The target was a DUF6310 domain-containing protein from Archangiaceae.

Target sequence, possibly a single domain: MRYVSAQSNPLGQDWFPPGSAEPRERRPECAPKRVAPKGGNALHNRCADNVPFNAFRGANALVNGKAFDALQVVAGVLWEVKTDNFDSYPQELQDIVLRKNVRDFLVERELARACGFDFRAGVRSATQKAMLETQEPRLRGVVVLMDWC

Starting antibody Fv, with heavy (H:) and light (L:) chains each numbered sequentially: VH: EVQLQESGPSLVKPSQTLSLTCSVTGDSITTGYWSWIRKFPGNKLEYMGYIRFNGKTVYHPSLKSRISITRDTSKNQHYLQLSSVTTEDTATYYCANDNNFYWGEGTLVTVSA VL: DIVLTQSPATLSVTPGDSVSLSCRASQSVDDDLHWYQQKSHESPRLLIKYATELASGIPSRFSGSGSGTDFTLSINSVETEDFGMYFCQQGNNFPPTFGGGTKLEIK

A model of the two together, with the target as the first chain:
Amino acid sequence: MRYVSAQSNPLGQDWFPPGSAEPRERRPECAPKRVAPKGGNALHNRCADNVPFNAFRGANALVNGKAFDALQVVAGVLWEVKTDNFDSYPQELQDIVLRKNVRDFLVERELARACGFDFRAGVRSATQKAMLETQEPRLRGVVVLMDWC
Amino acid sequence: EVQLQESGPSLVKPSQTLSLTCSVTGDSITTGYWSWIRKFPGNKLEYMGYIRFNGKTVYHPSLKSRISITRDTSKNQHYLQLSSVTTEDTATYYCANDNNFYWGEGTLVTVSA
Amino acid sequence: DIVLTQSPATLSVTPGDSVSLSCRASQSVDDDLHWYQQKSHESPRLLIKYATELASGIPSRFSGSGSGTDFTLSINSVETEDFGMYFCQQGNNFPPTFGGGTKLEIK
């Protein structure tokens, strides 16, 4: 996240995280909004809440039309958390999940980057992380094995 | 630009093995999912199976005893073999990439005595 | 296997008409439903991926909607190059399956 002085929403070119000394409104869709968690079960929500330094515990961060599972406000990183029992799936289901993960993570990364955030995707399976990174090199450095989960 | 091109014999006799090659340019077959799909006379499409980025395969259950999909990563090619063909295997065969929805031009294979 | 039922089987229209093509899945396929156009002697051409996402290079007169079991491909102001076959395809369950197609033809 880069500092930019403005009188509008600080996101995109000029947005800053909550608590910034100079808030901006130029791109209101980029200002994180606390919204209720959607579609998650208890495990998913706990793993998302426990992302280190997550500023949005108990909530999702709505940014650029997407409700992200967590926000590290100091680092400027938005998170998507996957708690699938991936290793238990048969190969064809694993492959369907992996293709959907790649599609979704790349879209979400671009939504985050358009607002000046970095993006991380948390998974519970080292196999899932390795397979995602092998089939899609653009996800290297994006997929994180969540050892707190 | 990614391109896929099928090649192989257009005529195969019953009981023989149908063998096709998919040549890929513009992308590596070591990433993503690479499939074979066939279109029968009458416009019915059937997904036959795939080989994924690490070389493992999954096949349509109805073809499992007769199908083999393999690859040569040094040539960036993958291959379809379908054994014990009958006239019901007459179709246009396409190779495809499932991640980005690329299709080859297709090749008609006729199974006839 | 998931059965995709396309309707109508044939749709006869005059250029300039707007049309909708239906694809119904026998069980939910979430948004993993894709639309292709195929003209005689050509390979399938992706129009819409994941129910609603317009594929690269496809004119904006094409749009997709739906999720779960009911999906629609819409063409606003059909052009002469739009005549041909249209297929839906699901990727949510193995094996991926295709609909029987809708033929769009000139009235």

Every structure here was predicted, and every binding outcome was inferred from those predictions rather than measured.

## Variant 1: L:Y50D/L:F94L

With L:Y50D/L:F94L, predicted affinity fell sharply from that of the starting design, the first incumbent. L:Y50 in CDR-L2 had rested against target R103, and L:F94 in CDR-L3 against target E92. The variant could not be placed on the target with confidence, so its contacts were unknown. Lost aromatic packing was a plausible cause, but neither swap could be blamed individually.

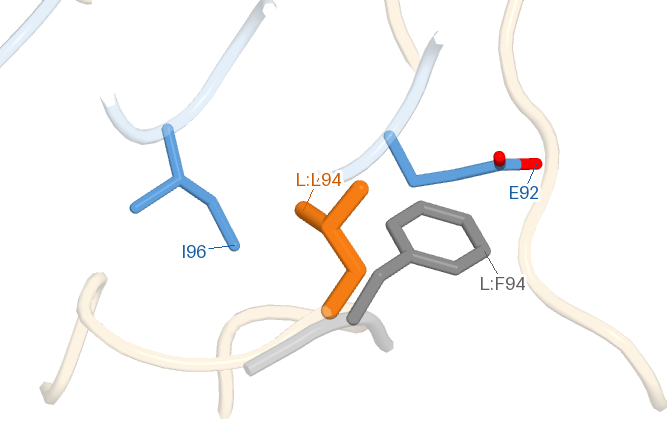
L:F94L near target E92 and I96, with the old side chain in gray, the new one in orange and target residues in blue. Throughout, dashed lines are the polar contacts of just the one model drawn; only those that persist from model to model count as bonds in the text.

## Variant 2: H:F53Y/L:G91P

H:F53Y/L:G91P was expected to be a much weaker binder than the incumbent. H:F53 in CDR-H2 had lain against target M131, T134 and Q135, while L:G91 in CDR-L3 had grazed target I96 and R99. No reliable complex emerged. The added hydroxyl may have been costly to bury, or proline may have distorted the light-chain loop.

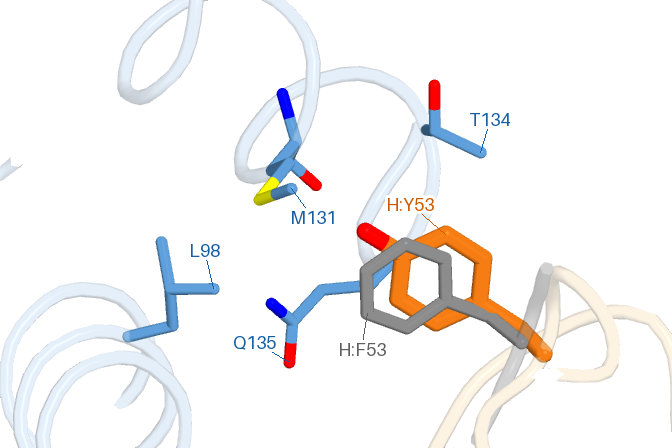
H:F53Y beside target L98, M131, T134 and Q135, with the variant overlaid on the earlier design's pose.

## Variant 3: H:D98E

The CDR-H3 swap H:D98E left predicted affinity about level. The aspartate had made only marginal contact with target R99, and the glutamate found no consistent partner. Extending the same charge by a methylene apparently offered nothing, and the incumbent stayed.

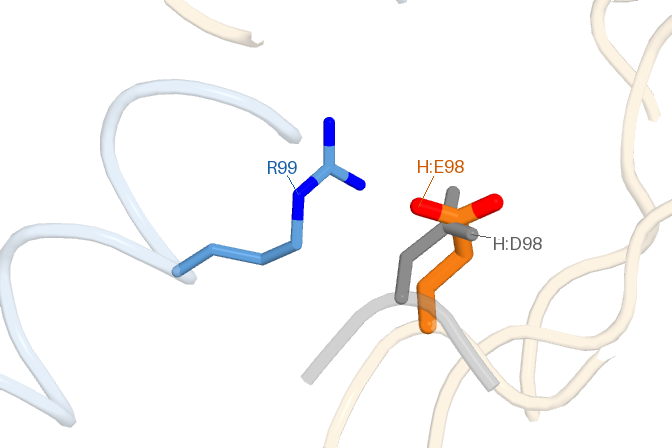
H:D98E shown with target R99.

## Variant 4: H:K56S/L:Y50A

Predicted affinity decreased steeply with H:K56S/L:Y50A. H:K56 in CDR-H2 had only brushed target Q91, whereas L:Y50 had packed against target R103. The variant's binding mode was uncertain. An aromatic ring offers arginine a broad surface that alanine cannot supply, which made the light-chain swap a reasonable suspect, though it was not tested alone.

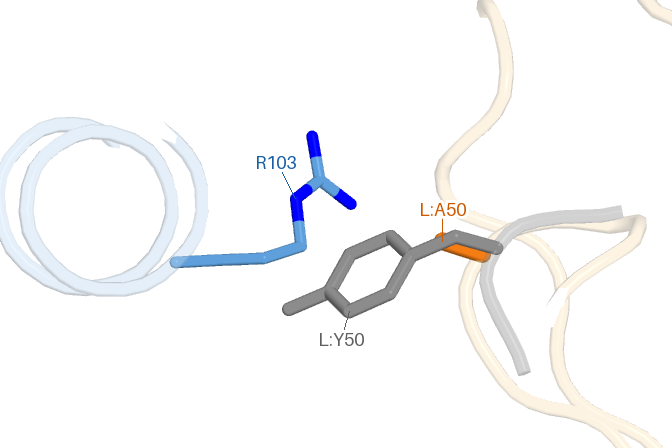
L:Y50A shown with target R103.

## Variant 5: L:Y50L/L:G91D

The pair L:Y50L/L:G91D was expected to hurt binding greatly. It removed the ring beside target R103 and put a charged side chain where glycine had skimmed target I96 and R99. There was no trustworthy pose to inspect. Leucine may have been a poor substitute for a flat ring, or aspartate may have lacked room despite the nearby positive charge.

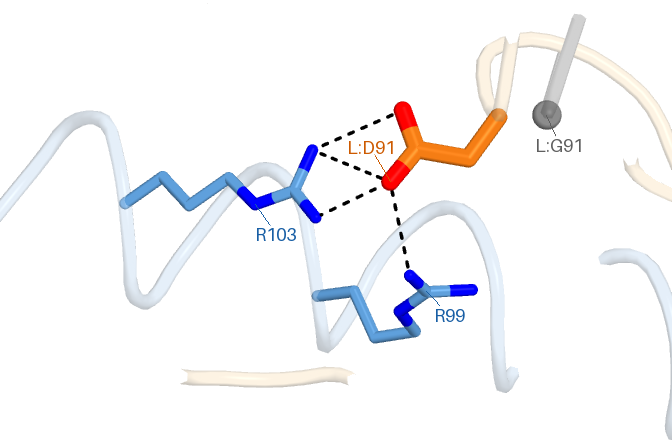
L:G91D near target R99 and R103.

## Variant 6: L:Y50P

L:Y50P on its own lowered predicted affinity. Proline still lay against target R103, as tyrosine had, but the salt bridge from L:E53 to that arginine disappeared. A new one between H:D98 and target R99 evidently did not compensate. This suggested that tyrosine helped hold the arginine and CDR-L2 in a favorable arrangement, consistent with the earlier variants that replaced it. The starting design remained the incumbent.

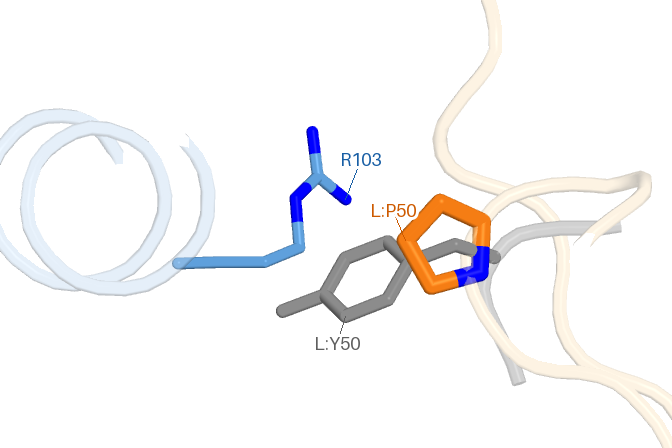
L:Y50P beside target R103.

## Variant 7: H:R52N

With H:R52N in CDR-H2, predicted affinity rose. Arginine had packed against target Q91 and D95 and formed a salt bridge with the latter, whereas asparagine made a hydrogen bond to that same aspartate. Nearby, H:Y33 gained hydrogen bonds to target Q135 and the backbone of target D95, and H:F53 reached target L98.

The shorter side chain probably let its neighbors settle closer to the target's helices, a gain that could outweigh a salt bridge. H:R52N was carried forward in the new incumbent.

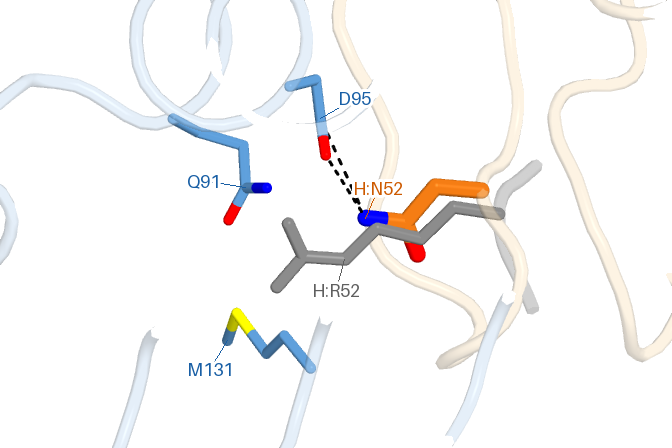
H:R52N with target Q91, D95 and M131.

## Variant 8: L:F94M

Adding L:F94M made little difference to predicted affinity. Methionine leaned on target E92 as phenylalanine had, suggesting that this contact did not require a ring. Elsewhere, the backbone of H:T57 gained a hydrogen bond to target Q91, while H:Y33 lost its bond to target Q135. The swap was not kept.

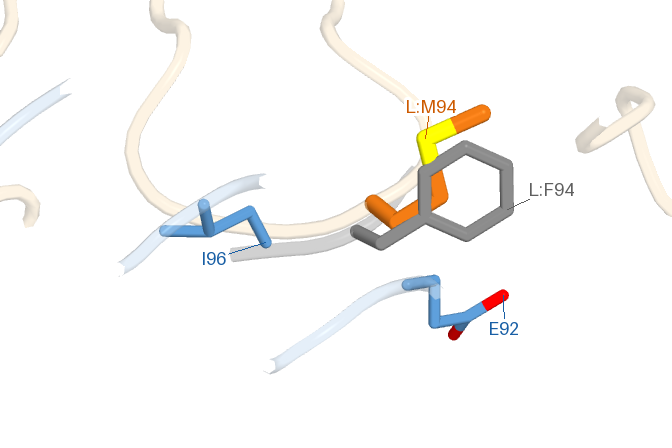
L:F94M near target E92 and I96.

## Variant 9: H:Y33F/H:V58L

H:Y33F/H:V58L was expected to be a stronger binder than the incumbent. In CDR-H1, H:F33 kept the tyrosine's packing against target D95, R99 and Q135 but gave up its hydrogen bonds. In CDR-H2, H:L58 touched target E92, where valine had touched both Q91 and E92. New hydrogen bonds joined the backbones of H:G32 and target Q135, and the backbone of H:T57 to target Q91.

The ring at H:33 thus seemed to matter more than its hydroxyl, and the backbone bonds may have reflected a closer fit. Neither swap could be credited alone, and both joined H:R52N in the incumbent.

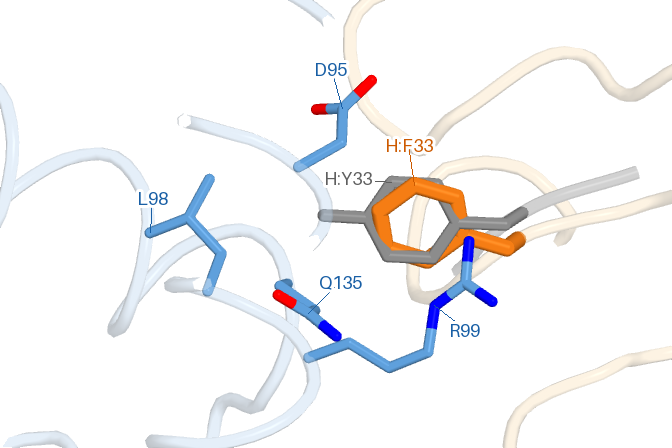
H:Y33F among target D95, L98, R99 and Q135.

## Variant 10: H:L58K/L:F94Y

Predicted affinity fell with H:L58K/L:F94Y. Like leucine, the lysine packed against target E92, but it formed no salt bridge despite their opposite charges. L:F94 had lightly touched the same glutamate, and tyrosine made no stable contact. Partly burying a lysine without pairing its charge may have been costly, although this variant could not separate the two swaps.

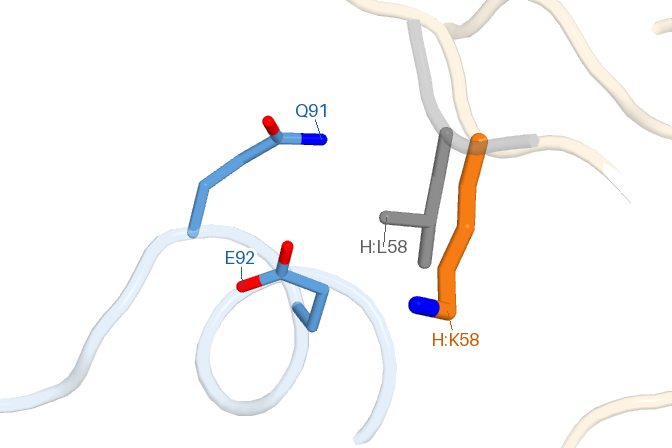
H:L58K beside target Q91 and E92.

## Variant 11: H:G32V

The CDR-H1 swap H:G32V brought a large decrease in predicted affinity. Glycine had made a main-chain hydrogen bond with the backbone of target Q135, and with valine the model settled on no credible complex. Such a close approach may have left no room for a branched side chain, or the loop may have needed backbone angles that favor glycine.

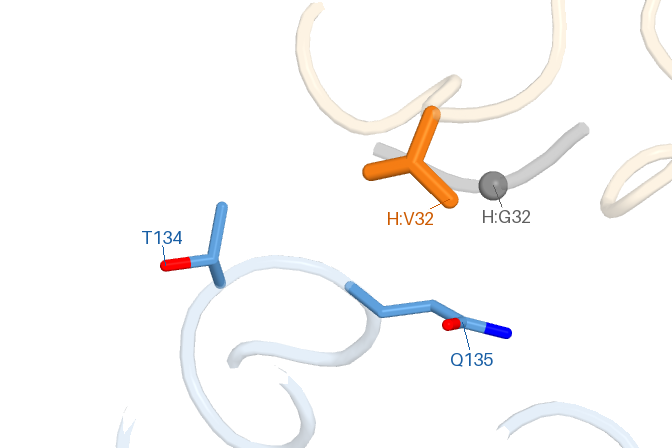
H:G32V near target T134 and Q135.

## Variant 12: H:F53L/H:T57S

Together, the CDR-H2 swaps H:F53L/H:T57S were expected to hurt severely. H:F53 had covered target L98, M131, T134 and Q135, and H:T57 had bonded to target Q91 through its backbone. The new contacts could not be assigned reliably. Serine could in principle keep a backbone bond, so suspicion leaned toward the loss of the ring from a partly hydrophobic patch, but that remained an inference.

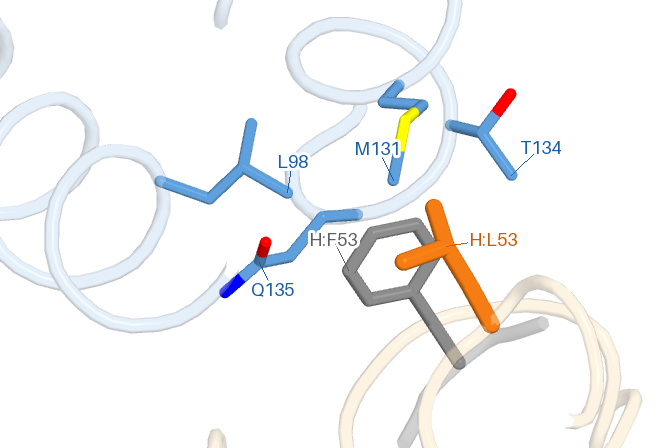
H:F53L with target L98, M131, T134 and Q135.

## Variant 13: H:N54D/L:F94Y

For H:N54D/L:F94Y, predicted affinity fell far below the incumbent's. H:N54 in CDR-H2 had just reached target M131 and T134, and L:F94 had been similarly loose against target E92. These faint contacts did not explain so large a drop, and the variant gave no dependable structure of the complex.

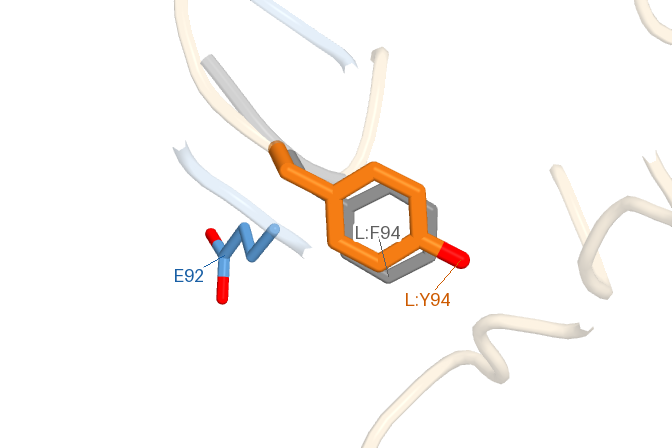
L:F94Y near target E92, with the variant superimposed on the earlier design's pose.

## Variant 14: L:F94Y

Alone, L:F94Y left predicted affinity essentially unchanged. Tyrosine packed against target E92, which phenylalanine had only grazed, but the incumbent stayed. This result pointed to H:L58K and H:N54D as the likelier causes of the losses in variants 10 and 13, although effects specific to each pairing were possible. Both had put a charge at a previously neutral position.

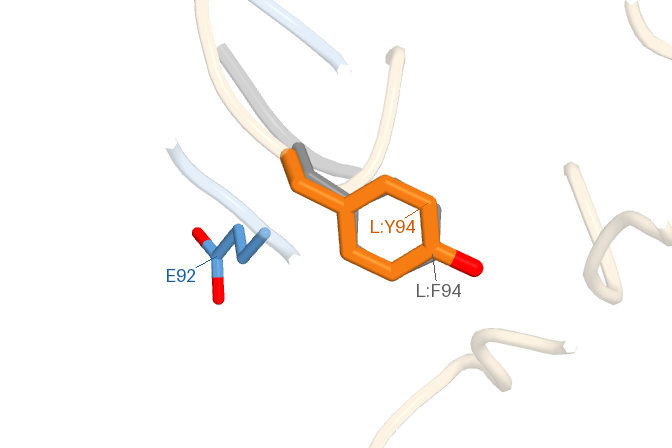
L:F94Y beside target E92.

## The final design and what the predictions favored

The best design overall was variant 9, which carried H:Y33F/H:R52N/H:V58L. It was expected to be a much stronger binder than the starting design, and its interface was predicted with moderate confidence.

Final sequence: VH: EVQLQESGPSLVKPSQTLSLTCSVTGDSITTGFWSWIRKFPGNKLEYMGYINFNGKTLYHPSLKSRISITRDTSKNQHYLQLSSVTTEDTATYYCANDNNFYWGEGTLVTVSA VL: DIVLTQSPATLSVTPGDSVSLSCRASQSVDDDLHWYQQKSHESPRLLIKYATELASGIPSRFSGSGSGTDFTLSINSVETEDFGMYFCQQGNNFPPTFGGGTKLEIK

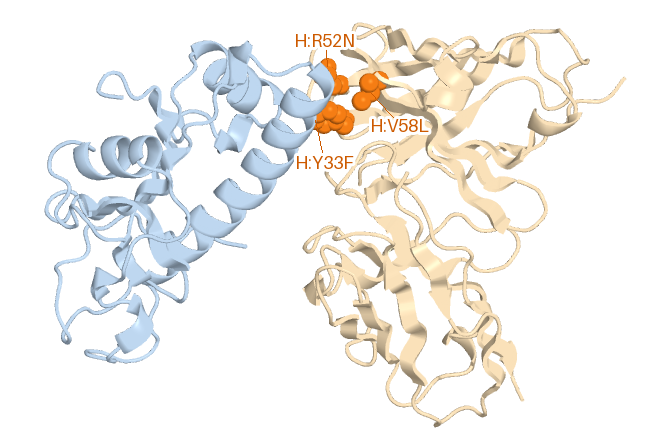
The whole final complex, with the target in pale blue, the binder in pale orange and the side chains changed by H:Y33F/H:R52N/H:V58L as orange spheres.

The predictions favored a close fit of the heavy chain against the target's helices. Phenylalanine at H:33 lay across target D95, R99 and Q135, and phenylalanine at H:53 covered the patch around target L98 and M131. Target D95 took hydrogen bonds from the neutral H:Y50 and H:N52, with compact asparagine preferred to arginine at H:52. Leucine suited H:58 beside target E92, while the backbones of H:G32 and H:T57 held target Q135 and Q91, respectively.

Acidic side chains met the target's arginines: H:D98 paired with target R99, and L:D31 and L:E53 with target R103, which also rested against L:Y50. L:94 was more forgiving, accepting methionine or tyrosine with no clear predicted gain or loss.

The predictions argued most directly against valine in place of H:G32 and proline in place of L:Y50. On the less certain evidence of paired swaps, they also discouraged other replacements of L:Y50, changes to H:F53 or L:G91, and new charges at H:54 or H:58.